# A minibinder against HisH: side chains at an extended interface

The surface that the binder covered on HisH, a subunit of imidazole glycerol phosphate synthase from Actinomycetes, comprised a helix, a β-strand and the surrounding loops. No experiment stands behind these structures or binding outcomes; all were computed.

Target sequence: MIPHMGWNTVDAAPGSQLFAGLDAGTRFYFVHSYAVQKWELETPGESPIAPPLVTWATHHVPFVAAVENGPLAATQFHPEKSGDAGAVLLSNWVKGIS

Starting binder, 81 residues: NSEIRKEILKIVLEIFQNGPSEELIKKLAKLVKENKIARIAIGSGDFFIFILASGEYKVLKIESEEDAERLQKEILEVLLQ

Predicted starting complex, target first:
């Protein structure tokens, strides 16, 4: 386990709705000791469900910083502690709710 | 509809700031049910909240590596339906 406390950037997934309008250098606040380091989700190749978008970050090793699929979002960072960037991200998420 | 989305955002921010209290989650679930919103899911490193259109909900708190792995499986289930 590698503790991570502080501000860091992410490698936003191409086509991300969550990170829309946020520059590549945008920082988010992380505070965690455990992170998903392998994304092992296997969607059936013939499934009508679009695969999730996975956003990675790095703190010594790569780890999953966010997952999104329409009205579903999960982040390792804390949007509520990430200032304006966190507010933009949550605003983007809520726009996907139907 | 934009007014409902603003209210959802306000409640979600309150949950993230104050923690996923039952009172706040029920308030969010009621809003989802009353406005016939499709299911939503939102979470950060501390927890993951899943709310169905029926108003039923589940909260998964992340307190260990095992919880983080369980969350990945729950996310997979939601995505695959």
């Amino acid at each position: 386990m590698i503790p991570h406390m502080g501000w860091n950037t992410v490698d936003a997934a191409p086509g991300s709705q969550l990170f829309a309008g946020l520059d590549a250098g945008t920082r988010f606040y992380f505070v965690h000791s455990y992170a998903v380091q392998k994304w092992e989700l296997e969607t059936p190749g013939e499934s009508p469900i679009a695969p999730p978008l996975v956003t990675w970050a790095t703190h010594h090793v790569p780890f999953v910083a966010a997952v999104e699929n329409g009205p579903l979002a999960a982040t390792q960072f804390h949007p509520e502690k990430s200032g304006d960037a966190g507010a933009v991200l949550l605003s983007n998420w809520v726009k996907g709710i139907s | 509809n934009s007014e409902i989305r603003k209210e959802i955002l306000k409640i979600v921010l309150e949950i993230f700031q104050n923690g996923p209290s039952e009172e706040l989650i029920k308030k969010l679930a009621k809003l989802v049910k009353e406005n016939k919103i499709a299911r939503i899911a939102i979470g950060s490193g501390d927890f993951f909240i899943f709310i169905l259109a029926s108003g039923e909900y589940k909260v998964l708190k992340i307190e260990s590596e095992e919880d983080a792995e369980r969350l990945q499986k729950e996310i997979l289930e939601v995505l695959l339906q």

The binder's first strand paired with the target's backbone from Pro71 to Thr75. Its first helix lay against the target's Leu90, Trp93, Val94 and Ile97, while its third helix reached the target's Tyr34, Val36, Trp39 and Leu72. In each round, a script edited the binder, starting from the best design so far.

## Round 1: F16K

Phe16, in the binder's first helix, rested against the target's Pro79, Glu80 and Leu90. The F16K variant was predicted to bind more weakly than the starting design, and was dropped. Lys16 touched only Glu80, and the binder's Leu13 also lost the target's Leu90. An opposite charge near Glu80 apparently could not replace a ring covering nonpolar surface.

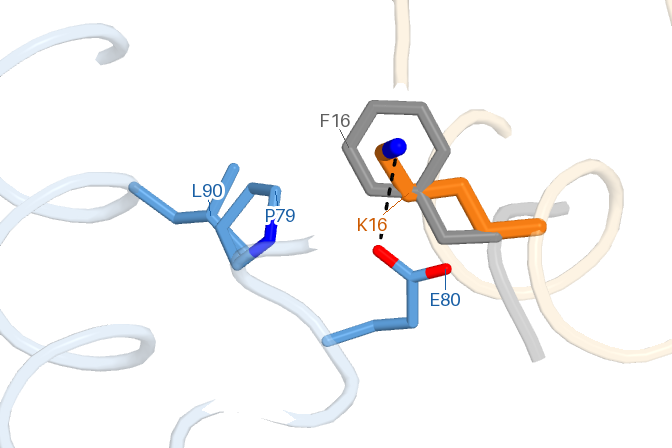
F16K near the target's Pro79, Glu80 and Leu90, with the old side chain gray, the new one orange and target residues blue. In every panel, a dashed line is a polar contact in that particular model; the description keeps to bonds found in a majority of the models.

## Round 2: I75F

Ile75, in the third helix, touched only the target's Leu72. The computed outcome of I75F was a gain in binding, and the variant became the best design so far. Phe75 kept Leu72 and reached the target's Trp39, Pro52, Val67, Glu68 and Ala73. The larger ring probably filled a mostly hydrophobic hollow that isoleucine had left partly empty.

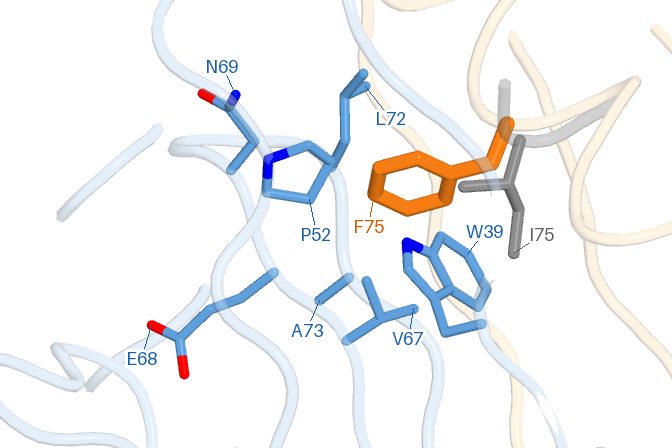
I75F among the target's Trp39, Pro52, Val67 and Leu72.

## Round 3: I42T/D46E/F75M/L80E

On the binder, Ile42 met the target's Trp93, Asp46 grazed Val31 and His78, Phe75 occupied its hollow, and Leu80 leaned on Pro44. With these edits, the binder was predicted to grip far worse, and they were discarded. Thr42 still met Trp93, but Met75 retained only Val67 and Leu72, while the new glutamates at 46 and 80 scarcely reached the target. Reduced hydrophobic packing was a plausible cause, although no edit could be blamed individually.

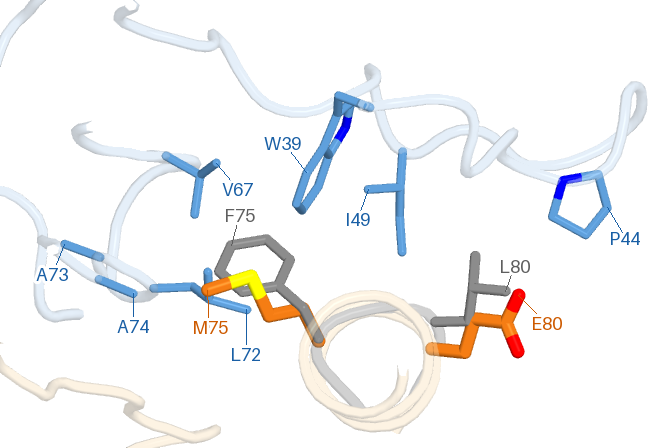
F75M and L80E with the target's Trp39, Pro44, Ile49, Val67 and Leu72.

## Round 4: S44E

Ser44, in the binder's first strand, lay against the target's Pro79. The S44E variant's modelled engagement likely remained steady, so serine stayed. Glu44 kept that contact and hydrogen-bonded to the target's His78, but brought negative charge close to the target's Glu80. The attraction and repulsion may have cancelled.

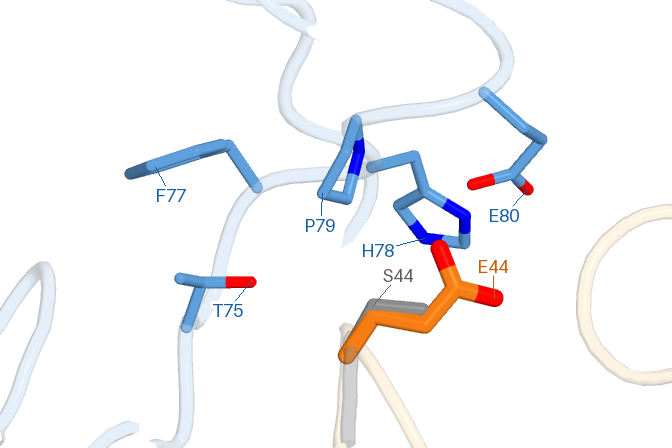
S44E beside the target's His78, Pro79 and Glu80.

## Round 5: L80I

Leu80, near the binder's C-terminus, contacted the target's Pro44. The L80I variant and the best design so far were predicted to bind about equally, and leucine was retained. Ile80 gave up Pro44 and only brushed the target's Ile49, suggesting that this peripheral contact contributed little.

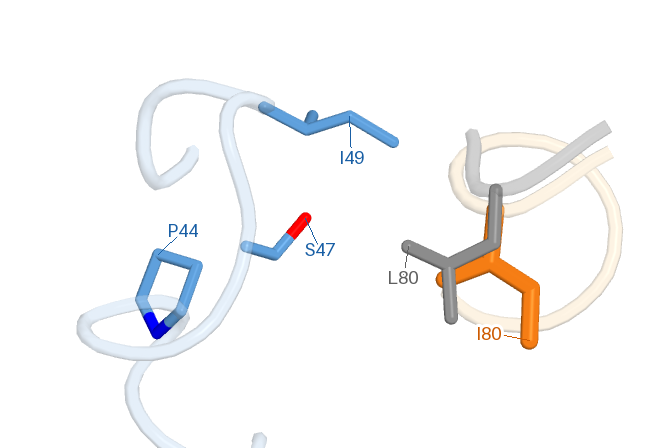
L80I near the target's Pro44, Ser47 and Ile49.

## Round 6: E63L

Glu63, in a binder loop, lay at the fringe of the target's Tyr34. E63L brought no real change in predicted binding and was not kept. Leu63 was just as marginal, so the added hydrophobic surface probably had little to bury itself against.

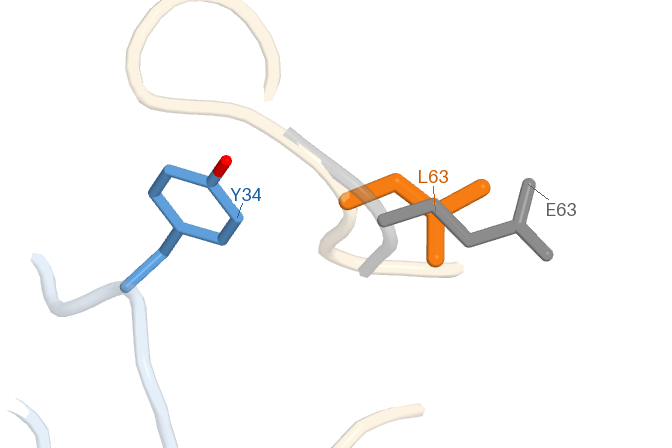
E63L near the target's Tyr34.

## Round 7: F75V

The binder's Phe75 spanned the hollow lined by the target's Trp39, Pro52, Val67 and Leu72. With F75V, the binder was expected to grip worse, and phenylalanine stayed. Val75 reached only Trp39 and Leu72. As both side chains were nonpolar, the loss pointed to size and shape: valine seemed too short to fill the space.

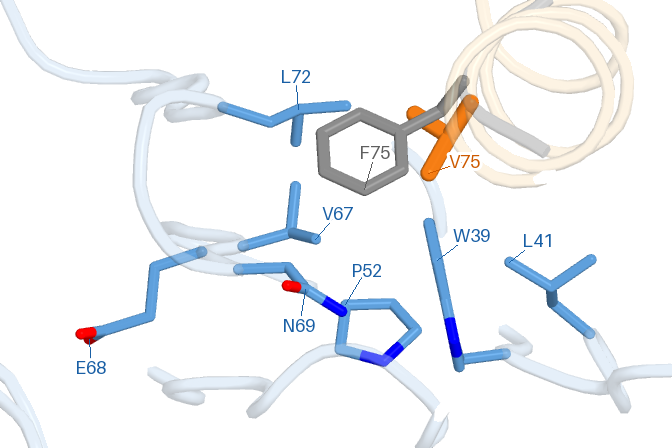
F75V among the target's Trp39, Pro52, Val67 and Leu72.

## Round 8: A41K/S44E/S64A/Q72F

The binder's Ala41 made backbone hydrogen bonds with the target's Pro71, Ala73 and Trp93. Ser44 touched Pro79, Ser64 skimmed Tyr34, and Gln72 lay on Val36 and Trp39 while hydrogen-bonding to the backbone of Lys38 and Glu40. This variant's predicted engagement faded sharply, and it was rejected.

The complex could not be modelled with confidence, leaving no new contacts to interpret. S44E had been tolerated alone. Lys41 might have crowded the paired strands, and Phe72 could not have made glutamine's side-chain hydrogen bonds, but neither explanation was isolated.

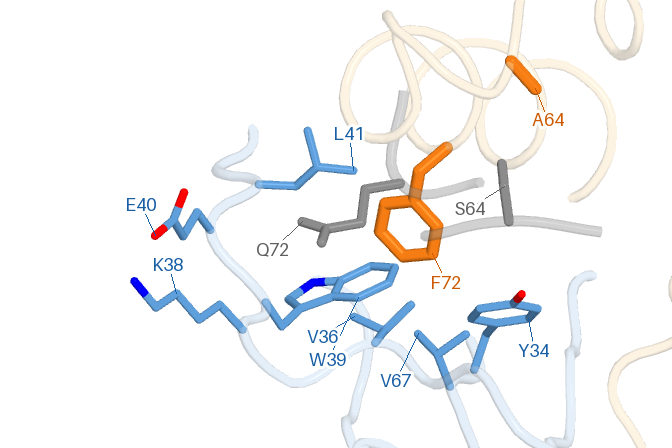
Q72F and S64A, with the variant laid onto the earlier design's pose, near the target's Tyr34, Val36, Lys38, Trp39 and Glu40.

## Round 9: S44R

The binder's Ser44 still touched the target's Pro79. The S44R variant was predicted to bind tighter than the best design so far, and replaced it. Arg44 lay along the target's His78 and Pro79 and formed a salt bridge with Glu80. Glutamate had reached the same histidine and proline without benefit, so complementary charge was the likely advantage.

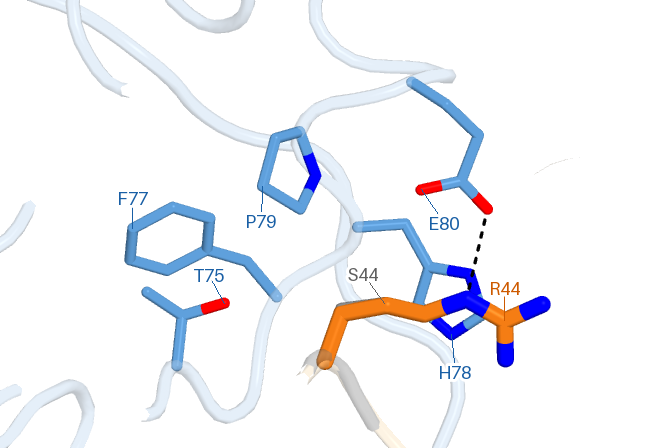
S44R beside the target's His78, Pro79 and Glu80.

## Round 10: R5K/I40V/R44I/L79K

The binder's Arg5 contacted the target's Val94 and Ile97, Ile40 met Trp93 and Ile97, Arg44 paired with Glu80, and Leu79 covered Ile49, Pro52, Asn69 and Leu72. The computed outcome was a large loss of binding, and none of the edits was kept. Lys5 preserved its predecessor's contacts, but Val40 lost Trp93, Ile44 lacked the salt bridge, and Lys79 held only Ile49. The binder's Phe16 also slipped off Pro79 and Leu90. Any of these losses could have contributed.

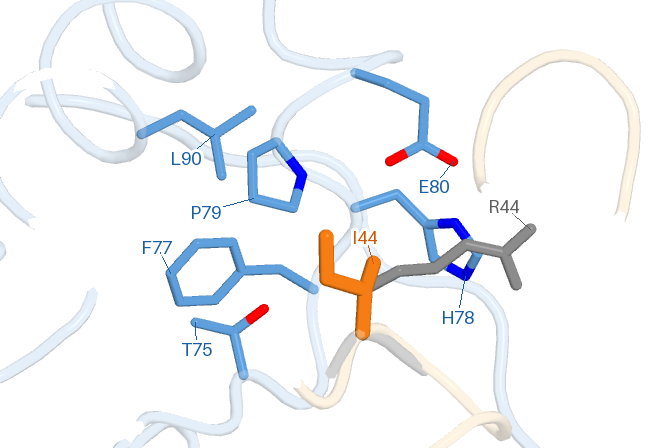
R44I beside the target's His78, Pro79 and Glu80.

## Round 11: Q17K

Gln17, in the first helix, touched the target's Glu80. With Q17K, the modelled grip was about the same, so glutamine remained. Lys17 touched Glu80 without forming a salt bridge. Merely placing a positive charge nearby was apparently insufficient.

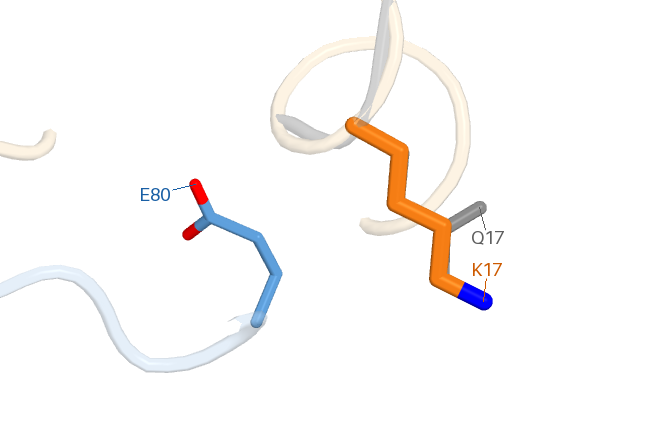
Q17K next to the target's Glu80.

## Round 12: A41V/R44A/A68V/F75I

The binder's Ala41 sat in the strand pairing, Arg44 bridged to the target's Glu80, Ala68 touched Val36, and Phe75 filled the hollow. The variant's engagement was predicted to fall steeply, and it was set aside. Val68 added the target's Tyr34 and Ala35, but Val41 lost the hydrogen bond to Trp93, Ala44 kept only Pro79, and Ile75 only Trp39. Removing both earlier gains probably mattered, though the valines' effects could not be separated.

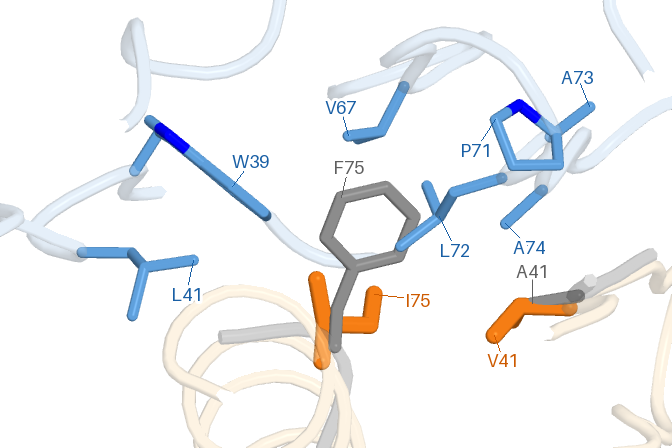
F75I and A41V near the target's Trp39, Pro71, Leu72 and Ala73.

## Round 13: A68Y

Ala68, in the third helix, contacted the target's Val36. The A68Y variant and the best design so far were expected to bind alike, and the edit was not adopted. Tyr68 spread over the target's Tyr34, Ala35 and Val36, hydrogen-bonding to Gln76 and the backbone of Tyr34. Meanwhile, the binder's Gly45 lost a hydrogen bond to Gln76 and its Gln72 left Val36, so the ring may have traded old interactions for new ones.

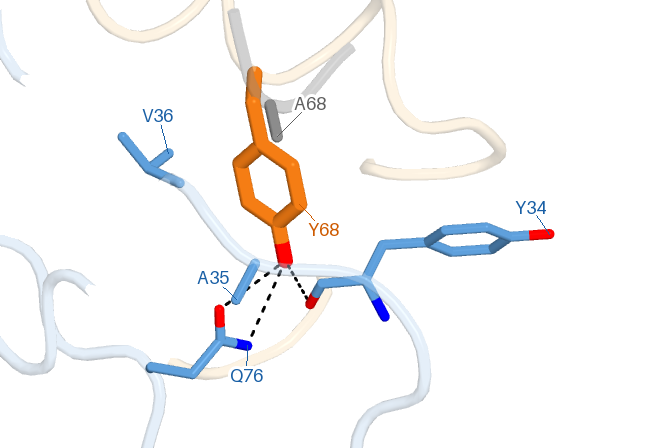
A68Y with the target's Tyr34, Ala35, Val36 and Gln76.

## Round 14: G45E

Gly45, just beyond the binder's first strand, made backbone hydrogen bonds with the target's Thr75 and Gln76. The predicted outcome of G45E was essentially unchanged binding, and glycine stayed. Glu45 reached the target's Val31 and His32 and hydrogen-bonded to His78, but lost its bonds to Gln76. Side-chain gains may have balanced backbone losses.

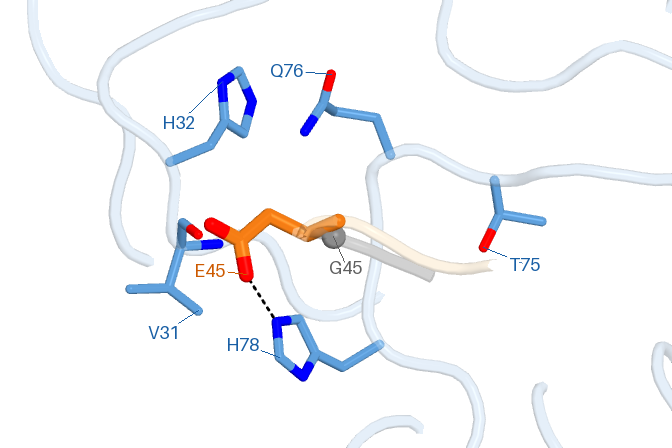
G45E among the target's Val31, His32, Thr75, Gln76 and His78.

## Round 15: R39K/I62L/A68Y/L71F

The binder's Ala68 touched the target's Val36. The other residues were on the margins: loop residues Arg39 near Pro71 and Leu72 and Ile62 near Tyr34, and third-helix Leu71 near Val36. With these edits, the binder was predicted to grip better, and all were carried forward.

Phe71 settled against the target's Val36, Trp39, Val67 and Ala74. Tyr68 again covered Tyr34 through Val36 and bonded to Gln76, Lys39 met Leu72, and Leu62 made no lasting contact. Since A68Y alone had been neutral, the other edits presumably contributed. Phe71's hydrophobic packing was a plausible source, perhaps together with Tyr68, but it was never tested alone.

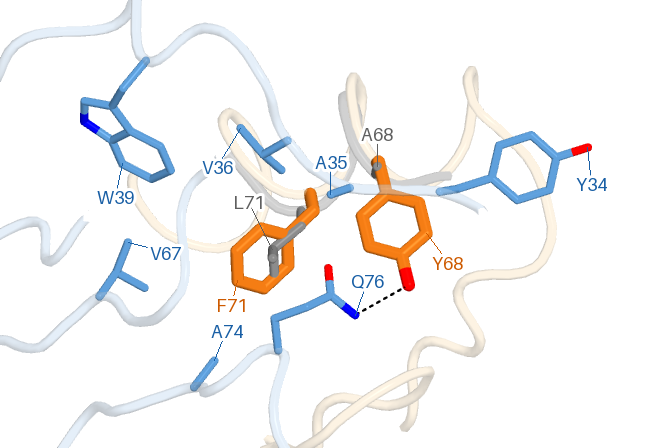
A68Y and L71F against the target's Tyr34, Val36, Trp39, Val67, Ala74 and Gln76.

## Round 16: A41N

The binder's Ala41 lay against the target's Leu72, its backbone bonded to Pro71, Ala73 and Trp93. The A41N variant's computed engagement faded markedly, and alanine was kept. Asn41 retained Leu72 and the bond to Ala73 but lost those to Pro71 and Trp93. A larger side chain probably disturbed the close approach of the strands, consistent with the poor predictions for the variants containing Lys41 or Val41.

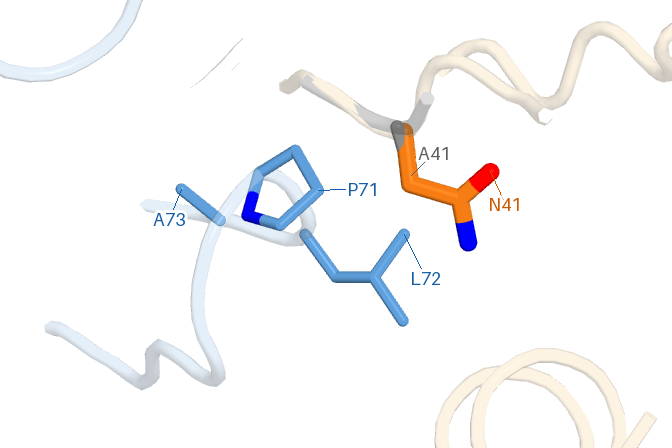
A41N beside the target's Pro71, Leu72 and Ala73.

## Round 17: I37M/E65A/L76I/L80F

The binder's Ile37 touched the target's Ile97, Glu65 met Tyr34, Leu76 lay on Leu41 and Pro52, and Leu80 on Pro44. This variant was predicted to bind about as well as the best design so far, which stood. Met37, Ala65 and Ile76 kept the same partners, while Phe80 added the target's Ser47 and Ile49. These positions appeared tolerant, although opposing effects could have been hidden.

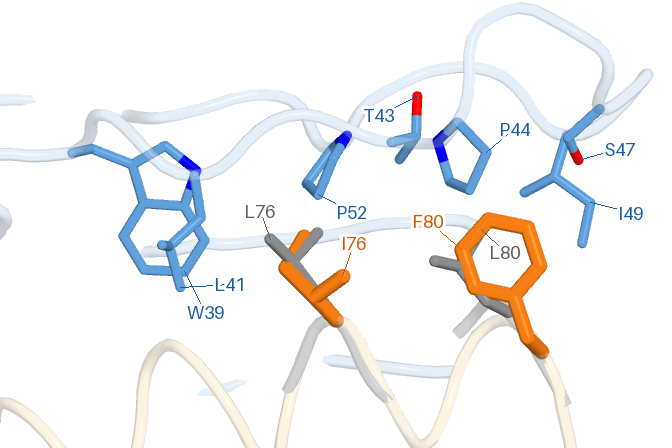
L76I and L80F near the target's Leu41, Pro44, Ser47, Ile49 and Pro52.

## Round 18: E65M

Glu65, in the third helix, rested on the target's Tyr34. E65M produced no real change in computed binding and was not retained. Met65 kept the same partner, suggesting that this contact did not depend on charge.

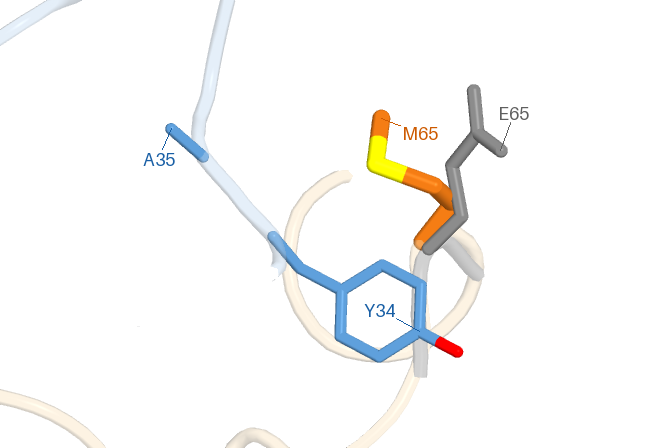
E65M beside the target's Tyr34 and Ala35.

## The final design and what the target wants

The best design overall came from round 15 and carried R39K/S44R/I62L/A68Y/L71F/I75F. It was predicted to bind far better than the start, with a confidently modelled interface.

Final binder: NSEIRKEILKIVLEIFQNGPSEELIKKLAKLVKENKIAKIAIGRGDFFIFILASGEYKVLKLESEEDYERFQKEFLEVLLQ

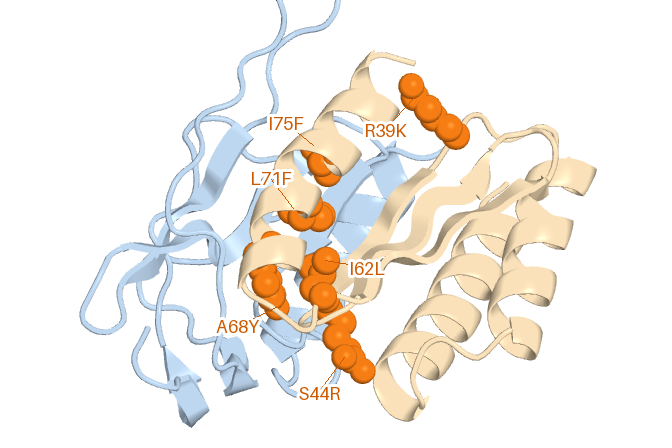
The whole final complex, with the target pale blue, the binder pale orange and side chains differing from the start shown as orange spheres.

The predictions favored a binder that paired its strand with the target's backbone and packed hydrophobic side chains on both flanks. Binder position 41 was best left as alanine. Phenylalanine suited position 75, in the hollow by the target's Trp39, Pro52, Val67 and Leu72, and position 16, over Pro79 and Leu90. Arginine at 44 supplied the useful charge, pairing with the target's Glu80. Phe71 and Tyr68 extended the binder's aromatic surface, though their benefit appeared only within a group of edits. The binder's Ile40, Ile42, Gln72 and Leu79 were prudent to keep, having been changed only in combinations that fared badly.

The predictions argued against enlarging binder residue 41, shrinking 75 or replacing the ring at 16 with lysine. The substitutions tried at binder positions 17, 45, 63, 65 and 80 offered little, even when they added contacts.